Client: The target is a CBM-cenC domain-containing protein from Enterobacteriaceae, possibly just one domain of it.

Target sequence: MSENLISNGEFDNGNSQWGFTSNGSGVATENETVTVINNYCRITSTEAIYQQINLEPGKKYLIKIYSRSPFLTGTLSVMTENTNDVWGVPVIINKNRSNTWHEEQFIVEAQASWVSPLMIHIRAEQNPEPSFYLDVDKIDLTETI

Starting minibinder, 75 residues: MTLKELLDYIEEVLKSFGFTQEEIKNQQESVEELAPEVGVDRLYEAFEAFKKSYEALVELYKKNPDAPMFKRILN

In silico complex, binder last:
């Protein structure tokens, strides 16, 4: 049985364990770009949340994420601490801009070429409207076969 | 631009991206629900930004078919 490698993925402890960007790059501040409301996280347009993870090269991991937004899609990726570098091609989440909470699942195989520290990175779509957002919740990352 | 014009445009663009009829209908329903509160022009701007981002992502997929990435699981 694999443990969830994400801490506070249900946002039951506020934004504990999560980093936030302030302008879609660089180090986030807690109070300007991301809010936690009713045990979920609201990510403002263009901004991201991230958390350090430790993946073993060659192993496969299952990530589950709930999302909703009538405004924005999002992207999911594994990145370095520097948000300008994205490992591989990000995958789109909330592709249909559904405002109904729904779960999406993805598998990723950790690559030996990925340089630690690694971050799981969830970004709200880059969009000129600053009032738009992407909500996320129940983020789960487990080793799988 | 009218709401109907926006909904027709959304359908045209999403069909060209290969979205299913169900996916298109869901996006159109969300836009209809939000238009009174957000405004058609703002929803159009948001859709145009999405369109540009999605086109860029599709090009990345085409250029990097073997790149490591999260692979979606379909139920």
């Amino acid at each position: 049985m694999s443990e969830n490698l994400i801490s506070n993925g249900e946002f039951d402890n506020g934004n504990s364990q999560w980093g936030f960007t302030s302008n879609g790059s660089g180090v986030a501040t807690e109070n300007e770009t991301v809010t936690v409301i009713n045990n979920y996280c609201r990510i403002t347009s263009t901004e991201a949340i991230y958390q350090q993870i430790n993946l073993e090269p060659g192993k496969k991991y299952l990530i589950k994420i709930y999302s909703r937004s009538p405004f924005l899609t999002g992207t999911l990726s594994v990145m370095t601490e520097n948000t300008n570098d994205v490992w591989g091609v990000p995958v789109i989440i909330n592709k249909n801009r559904s405002n109904t909470w729904h779960e999406e699942q993805f598998i990723v195989e950790a690559q030996a070429s990925w340089v630690s520290p690694l971050m799981i990175h969830i970004r709200a779509e880059q969009n000129p409207e600053p009032s738009f957002y992407l909500d996320v919740d129940k983020i789960d990352l487990t080793e799988t076969i | 631009m009218t709401l109907k014009e926006l909904l027709d445009y959304i359908e045209e663009v999403l069909k060209s991206f290969g979205f299913t009829q169900e996916e298109i209908k869901n996006q159109q329903e969300s836009v209809e629900e939000l238009a009174p509160e957000v405004g058609v022009d703002r929803l159009y701007e948001a859709f145009e930004a999405f369109k540009k981002s999605y086109e860029a992502l599709v090009e990345l997929y085409k250029k990097n078919p073997d790149a490591p990435m999260f692979k979606r699981i379909l139920n």

What is the site like?

Consultant: It spans strands and loops of the target, mixing nonpolar side chains with polar and charged ones. Every structure and binding verdict here is a prediction from a modelled interface, not a measurement.

Client: Binder Phe70, in a short strand, rests against target Ile63, Leu76, Ser77, Val78, Val91, Phe106 and Val108. Will predicted binding be less tight after F70I?

Consultant: No, tighter, so this becomes the working design. Ile70 keeps those neighbors except Ile63 and Val78, and binder Leu60 gains target Pro90. A smaller, branched side chain may sit more comfortably in this nonpolar patch, and it generally suits a strand.

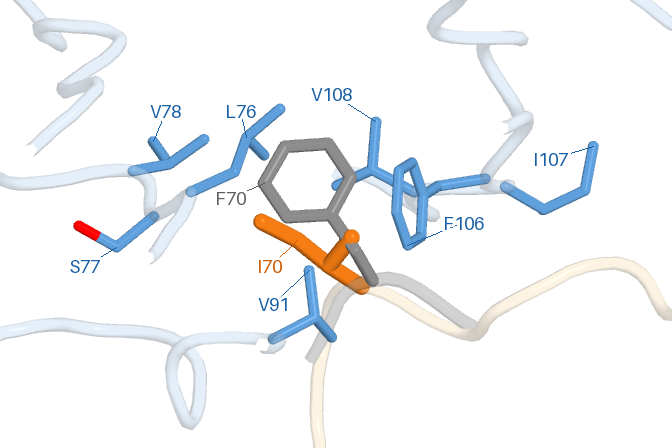
F70I near target Leu76, Val91, Phe106 and Val108, with the old side chain gray, the new one orange and target residues blue. Dashes in these pictures mark polar contacts in a single prediction; a bond that most other predictions lack is treated as absent in the text.

Client: Binder Glu45, in the third helix, has no lasting target contact. Is E45R expected to hurt the interaction?

Consultant: No, it probably stays the same, and the edit is not kept. Arg45 forms a salt bridge with target Glu129. Binder Arg42 already pairs with that residue, so another positive charge may add little.

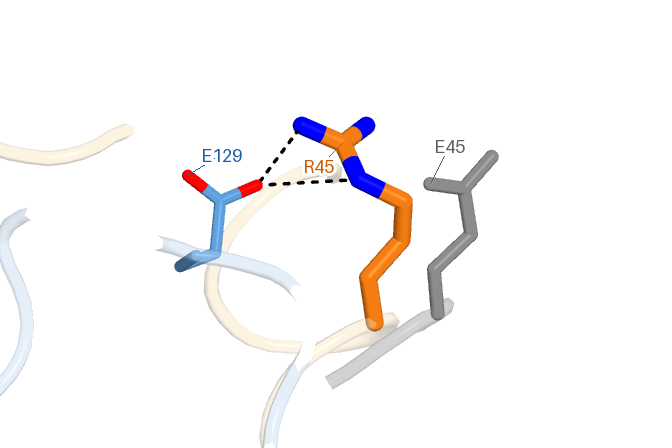
E45R beside target Glu129.

Client: In that helix, binder Arg42 bridges to target Glu129 and binder Leu57 lies against target Pro90. Would the R42E, L57P variant be predicted to bind less well than the working design?

Consultant: Yes, far less well, with no reliable placement on the target. It is discarded. Glutamate would face a like charge and proline tends to break helices, so either could be responsible.

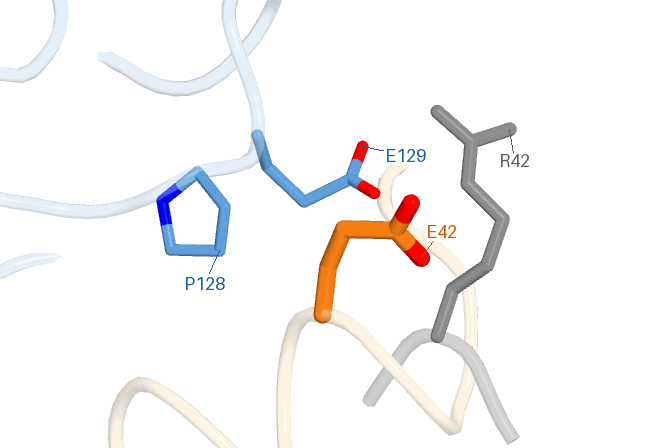
R42E near target Pro128 and Glu129, with the variant superimposed on the earlier design's pose.

Client: Binder loop residue Phe19 touches target Lys95, binder Glu45 is free, and binder Tyr61 touches target Val89 and hydrogen-bonds to the Pro90 backbone. Will modelled binding loosen after F19Y, E45K and Y61R?

Consultant: No, it tightens, and all three carry forward. Tyr19 adds a hydrogen bond to the target's Lys95 backbone, while Lys45 only grazes target Pro128. Arg61 stays on target Val89, but both it and binder Leu60 lose Pro90. The new hydroxyl may help, though no edit is isolated.

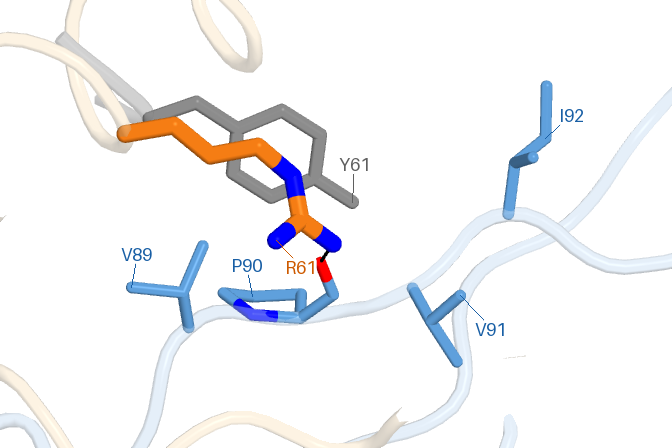
Y61R beside target Val89, Pro90, Val91 and Ile92.

Client: Binder Ala46 touches target Phe132 and hydrogen-bonds through its backbone to Asn127. Binder Ile73 pairs backbones with target Gln105 and touches Phe106 and Ile107. Are A46S and I73V likely to hurt?

Consultant: No, they are predicted to help, and both stay. Ser46 adds a side-chain hydrogen bond to target Asn127, and Val73 preserves the old contacts. The serine offers the more visible explanation, but the credit belongs to the pair.

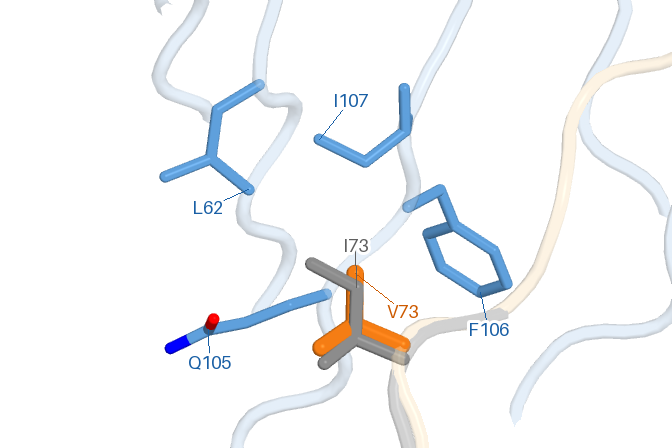
I73V near target Leu62, Gln105, Phe106 and Ile107.

Client: Binder Ala67, in the loop before the strand, just brushes target Val89. Would the A67K variant be expected to bind less well?

Consultant: No, about as well, so alanine remains. Lys67 only skims target Val86 and Val89, which offer its charge no partner.

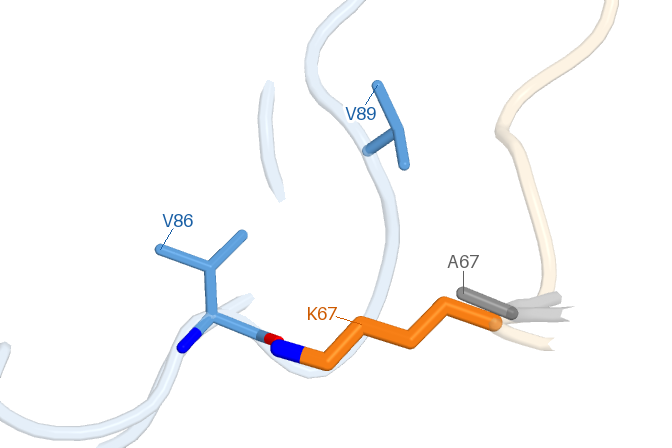
A67K near target Val86 and Val89.

Client: Binder Leu34, in the second helix, covers target Pro70 and Phe71. Binder Arg42 pairs with target Glu129, and binder Ser53 grazes target Glu125 and Gln126. Will predicted binding weaken after L34A, R42K and S53F?

Consultant: Yes, greatly, and none is kept. Ala34 hardly reaches target Phe71, and Lys42 touches Glu129 without the salt bridge. Phe53 finds target Thr75 and Ile92, but binder Leu57 loses target Pro90 and binder Arg72 loses target Lys95. The losses plausibly outweigh the new packing.

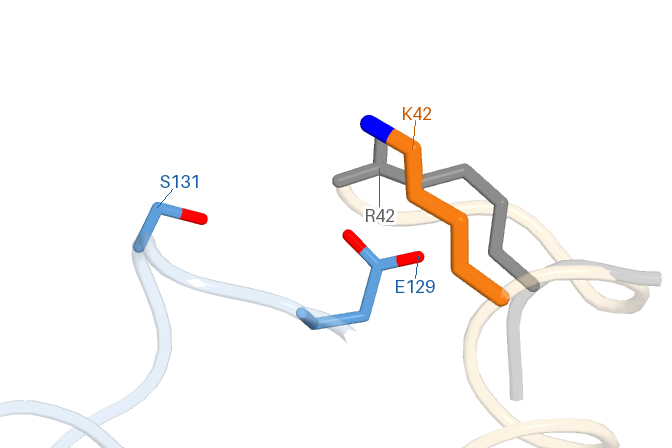
R42K beside target Glu129 and Ser131.

Client: Binder Glu23 forms a salt bridge with target Lys95 and touches Asn96. Binder Val73 lies along target Gln105, Phe106 and Ile107. Are E23T and V73K predicted to hurt?

Consultant: Yes, badly. The model cannot place this variant with confidence, and it is dropped. Threonine gives up the charge pairing and lysine brings charge to a largely nonpolar spot, either of which could matter.

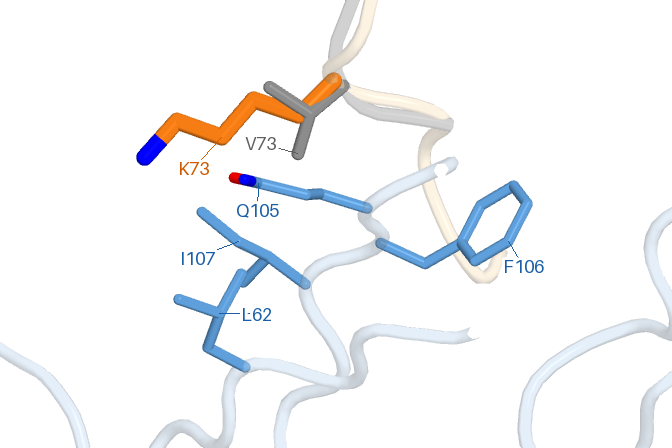
V73K near target Leu62, Gln105, Phe106 and Ile107.

Client: Binder Phe50 sits against target Thr73, Arg97 and Glu125, with a backbone hydrogen bond to the last. Binder Asn64 brushes target Val89. Would the F50L, N64L variant bind less well in the model?

Consultant: Yes, far less well, so it is set aside. Leu50 keeps the same partners, Leu64 settles on target Val89, and binder Arg72 loses target Lys95. These contacts hardly explain so large a drop, though leucine may fill the space less well than a flat ring.

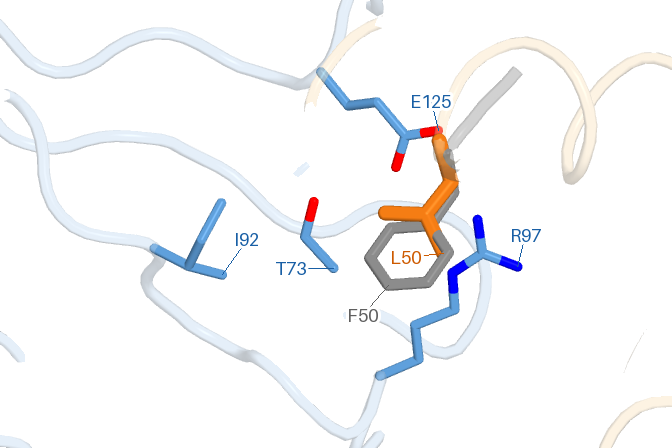
F50L among target Thr73, Ile92, Arg97 and Glu125.

Client: Binder Ala49 touches target Asn127, and binder Tyr54 touches target Ile92. Binder Pro68 makes a backbone bond with target Val89 and touches Gln111. Will predicted binding be looser after A49H, Y54W and P68K?

Consultant: No, about equally tight, and the working design stands. His49 shifts to target Pro128, Trp54 adds Lys95, and Lys68 holds nothing steadily. Binder Asp66 and Met69 gain target Trp114 and Glu109 respectively, while binder Ile70 loses target Leu76, Ser77 and Phe106. Gains and losses may cancel.

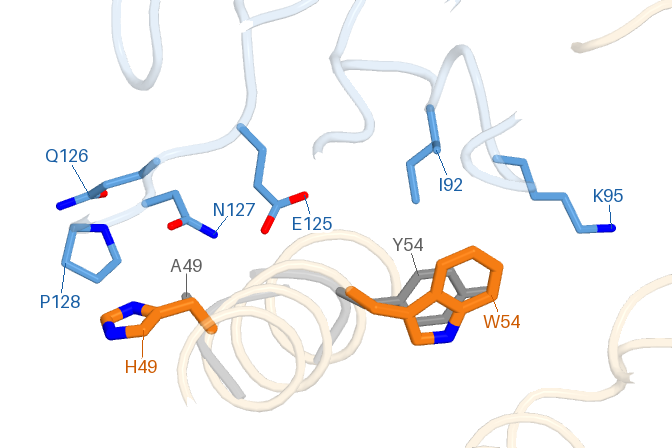
A49H and Y54W near target Ile92, Lys95, Asn127 and Pro128.

Client: Binder Glu23 pairs with target Lys95, binder Leu60 touches target Pro90, and binder Val73 lies along target Gln105 to Ile107. Are E23Y, L60F and V73L expected to harm the interaction?

Consultant: Yes, severely, leaving no dependable pose, so they are rejected. Lost charge pairing, extra bulk or leucine's weaker strand preference could contribute. Positions 23 and 73 again change together, so their effects remain entangled.

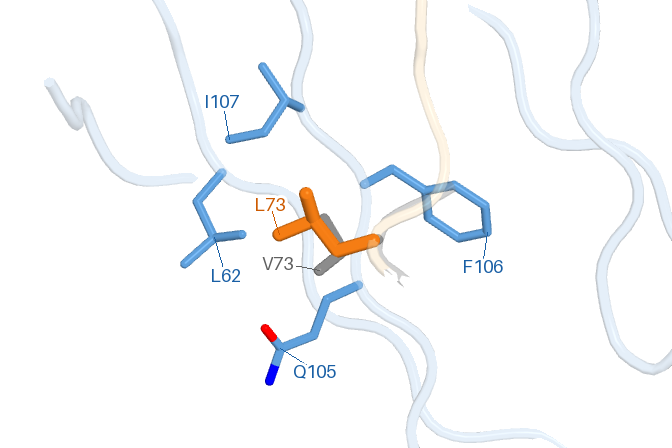
V73L near target Leu62, Gln105, Phe106 and Ile107.

Client: Binder Tyr19 hydrogen-bonds to the backbone of target Lys95, while binder Leu57 and Met69 touch target Pro90 and Val89 respectively. Would the Y19F, L57Q, M69F variant be predicted to bind less well?

Consultant: Yes, far less well, and it is dropped. With its position uncertain, I can only infer causes: the missing hydroxyl, a polar group against target Pro90, or a rigid ring in the binder's loop.

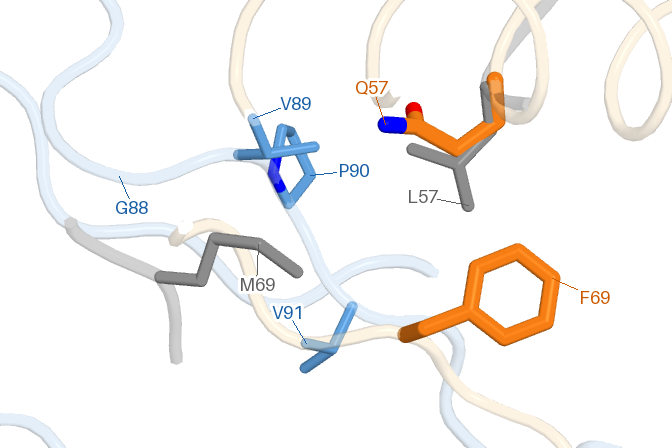
L57Q and M69F near target Val89 and Pro90, with the variant superimposed on the earlier design's pose.

Client: Binder Val38 grazes target Phe71 and Phe132. Binder Pro68 contacts target Val89 and Gln111, and binder Met69 touches Val89 too. Will modelled binding weaken after V38I, P68V and M69V?

Consultant: No, it strengthens, and all three join the working design. Ile38 packs against both target rings. Val68 rests on target Val89, Val69 reaches Gln111 and Trp114, and binder Ala67 takes over the backbone bond to Val89. Fuller packing and a resettled loop could both contribute.

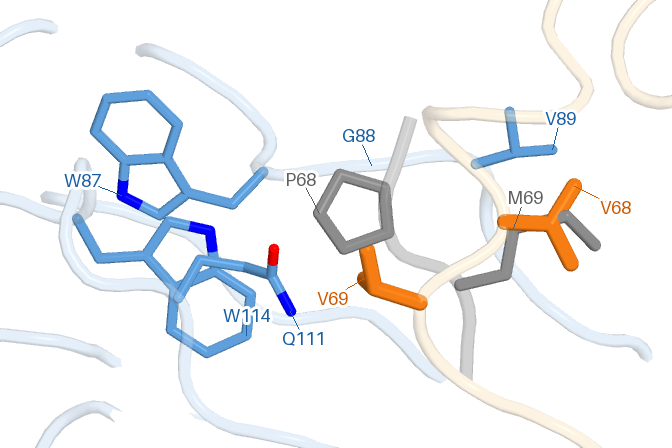
P68V and M69V near target Trp87, Val89, Gln111 and Trp114.

Client: Binder Ala49 now nestles against target Asn127 and Pro128. Is A49L likely to hurt?

Consultant: Yes, predicted binding is worse, so alanine stays. Leu49 keeps only target Pro128, and binder Arg42 loses its packing against target Glu129. Leucine may fit this polar loop poorly. Size alone is an uncertain explanation, since histidine is tolerated here alongside other edits.

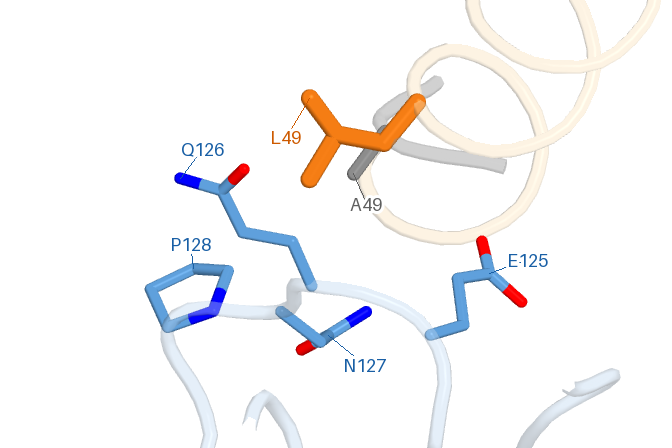
A49L beside target Glu125, Gln126, Asn127 and Pro128.

Client: Binder Leu34 covers target Pro70 and Phe71, binder Ile38 covers target Phe71 and Phe132, and binder Asn64 brushes target Val89. Would the L34F, I38M, N64T variant be expected to bind less well?

Consultant: Yes, less well, and it is not adopted. Phe34 keeps both partners and Thr64 still only skims target Val89, but Met38 loses target Phe71. That loss may matter, although the edits cannot be separated.

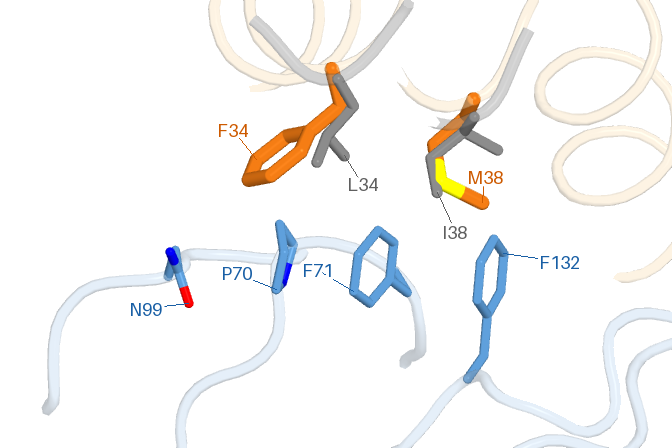
L34F and I38M near target Pro70, Phe71 and Phe132.

Client: Binder Ser53 has only slight contact with target Gln126. Will predicted binding be less tight after S53N?

Consultant: No, about equally tight, so serine remains. Asn53 hydrogen-bonds to the target's Gln126 backbone, but that may merely replace a bond to water.

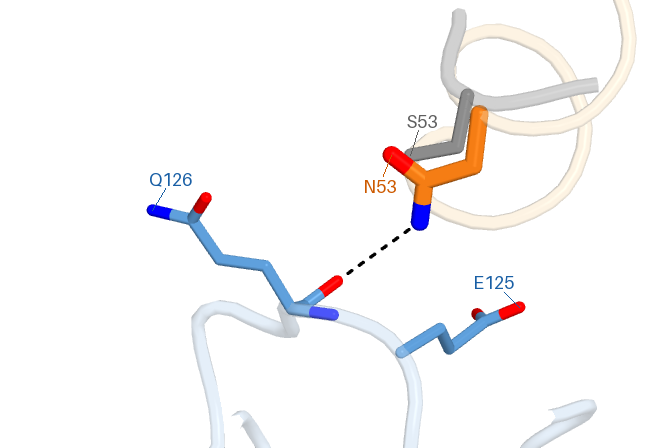
S53N beside target Glu125 and Gln126.

Client: Binder Ser46 hydrogen-bonds to target Asn127 and touches Phe132, while binder Leu57 rests on target Pro90. Are S46D and L57K predicted to hurt?

Consultant: Yes, greatly. No trustworthy pose emerges, and neither is kept. Both put charge against nonpolar surface, which may be costly. Every variant replacing Leu57 fares this way, though always with other edits present.

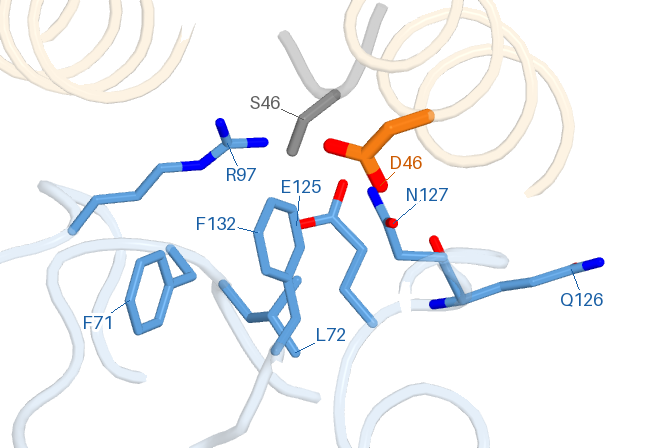
S46D near target Phe71, Arg97, Glu125, Asn127 and Phe132.

Client: Binder Leu34 still lies against target Pro70 and Phe71. Would the L34Y variant bind less well in the model?

Consultant: No, better, and it is kept. Tyr34 contacts only target Phe71, which binder Ser30 and Leu43 now also reach. Binder Gln27 trades target Asn96 for a hydrogen bond to the Pro70 backbone. The helices seem to resettle around Phe71. The earlier Phe34 variant carries other edits, so it cannot show whether the hydroxyl is responsible.

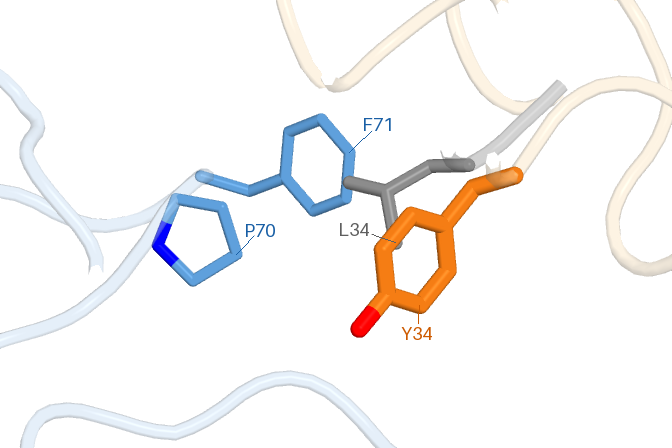
L34Y beside target Pro70 and Phe71.

Client: Which design is best overall?

Consultant: That one, combining F19Y, L34Y, V38I, E45K, A46S, Y61R, P68V, M69V, F70I and I73V. It is predicted to bind far better than the start, with a confidently modelled interface.

Final sequence: MTLKELLDYIEEVLKSFGYTQEEIKNQQESVEEYAPEIGVDRLYKSFEAFKKSYEALVELRKKNPDAVVIKRVLN

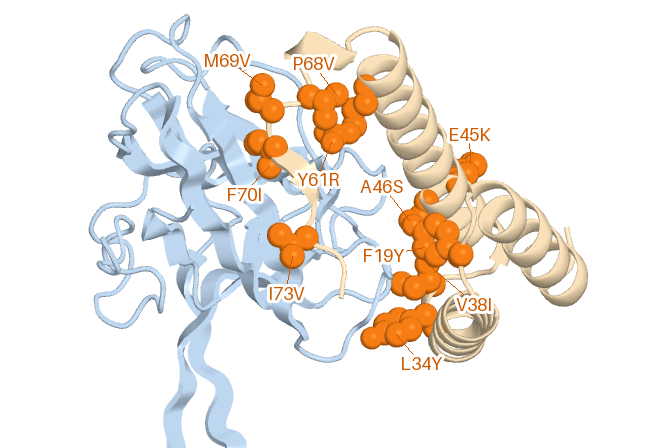
The whole final complex, with the target pale blue, the binder pale orange and side chains that differ from the start as orange spheres.

Client: What does this target want from a binder?

Consultant: The predictions favor a short strand whose backbone pairs with target Gln105, Ile107 and Glu109. Branched nonpolar side chains suit binder positions 68, 69, 70 and 73, while binder Arg72 bridges to target Glu104.

On the helices, they favor binder Tyr34, Ile38 and Leu43 around target Phe71 and Phe132, binder Phe50 against target Thr73 and Arg97, and binder Leu57 on target Pro90 and Ile92. The favored polar partners are binder Tyr19 and Glu23 near target Lys95 and Asn96, binder Arg42 at target Glu129, and binder Ser46 at target Asn127.

They disfavor leucine at binder position 49. With less certainty, because those edits come in groups, they also disfavor charge at 46, 57 or 73, proline in the third helix, and replacing Glu23, Arg42 or Phe50. An extra polar contact from binder position 45 or 53 brings no predicted gain by itself.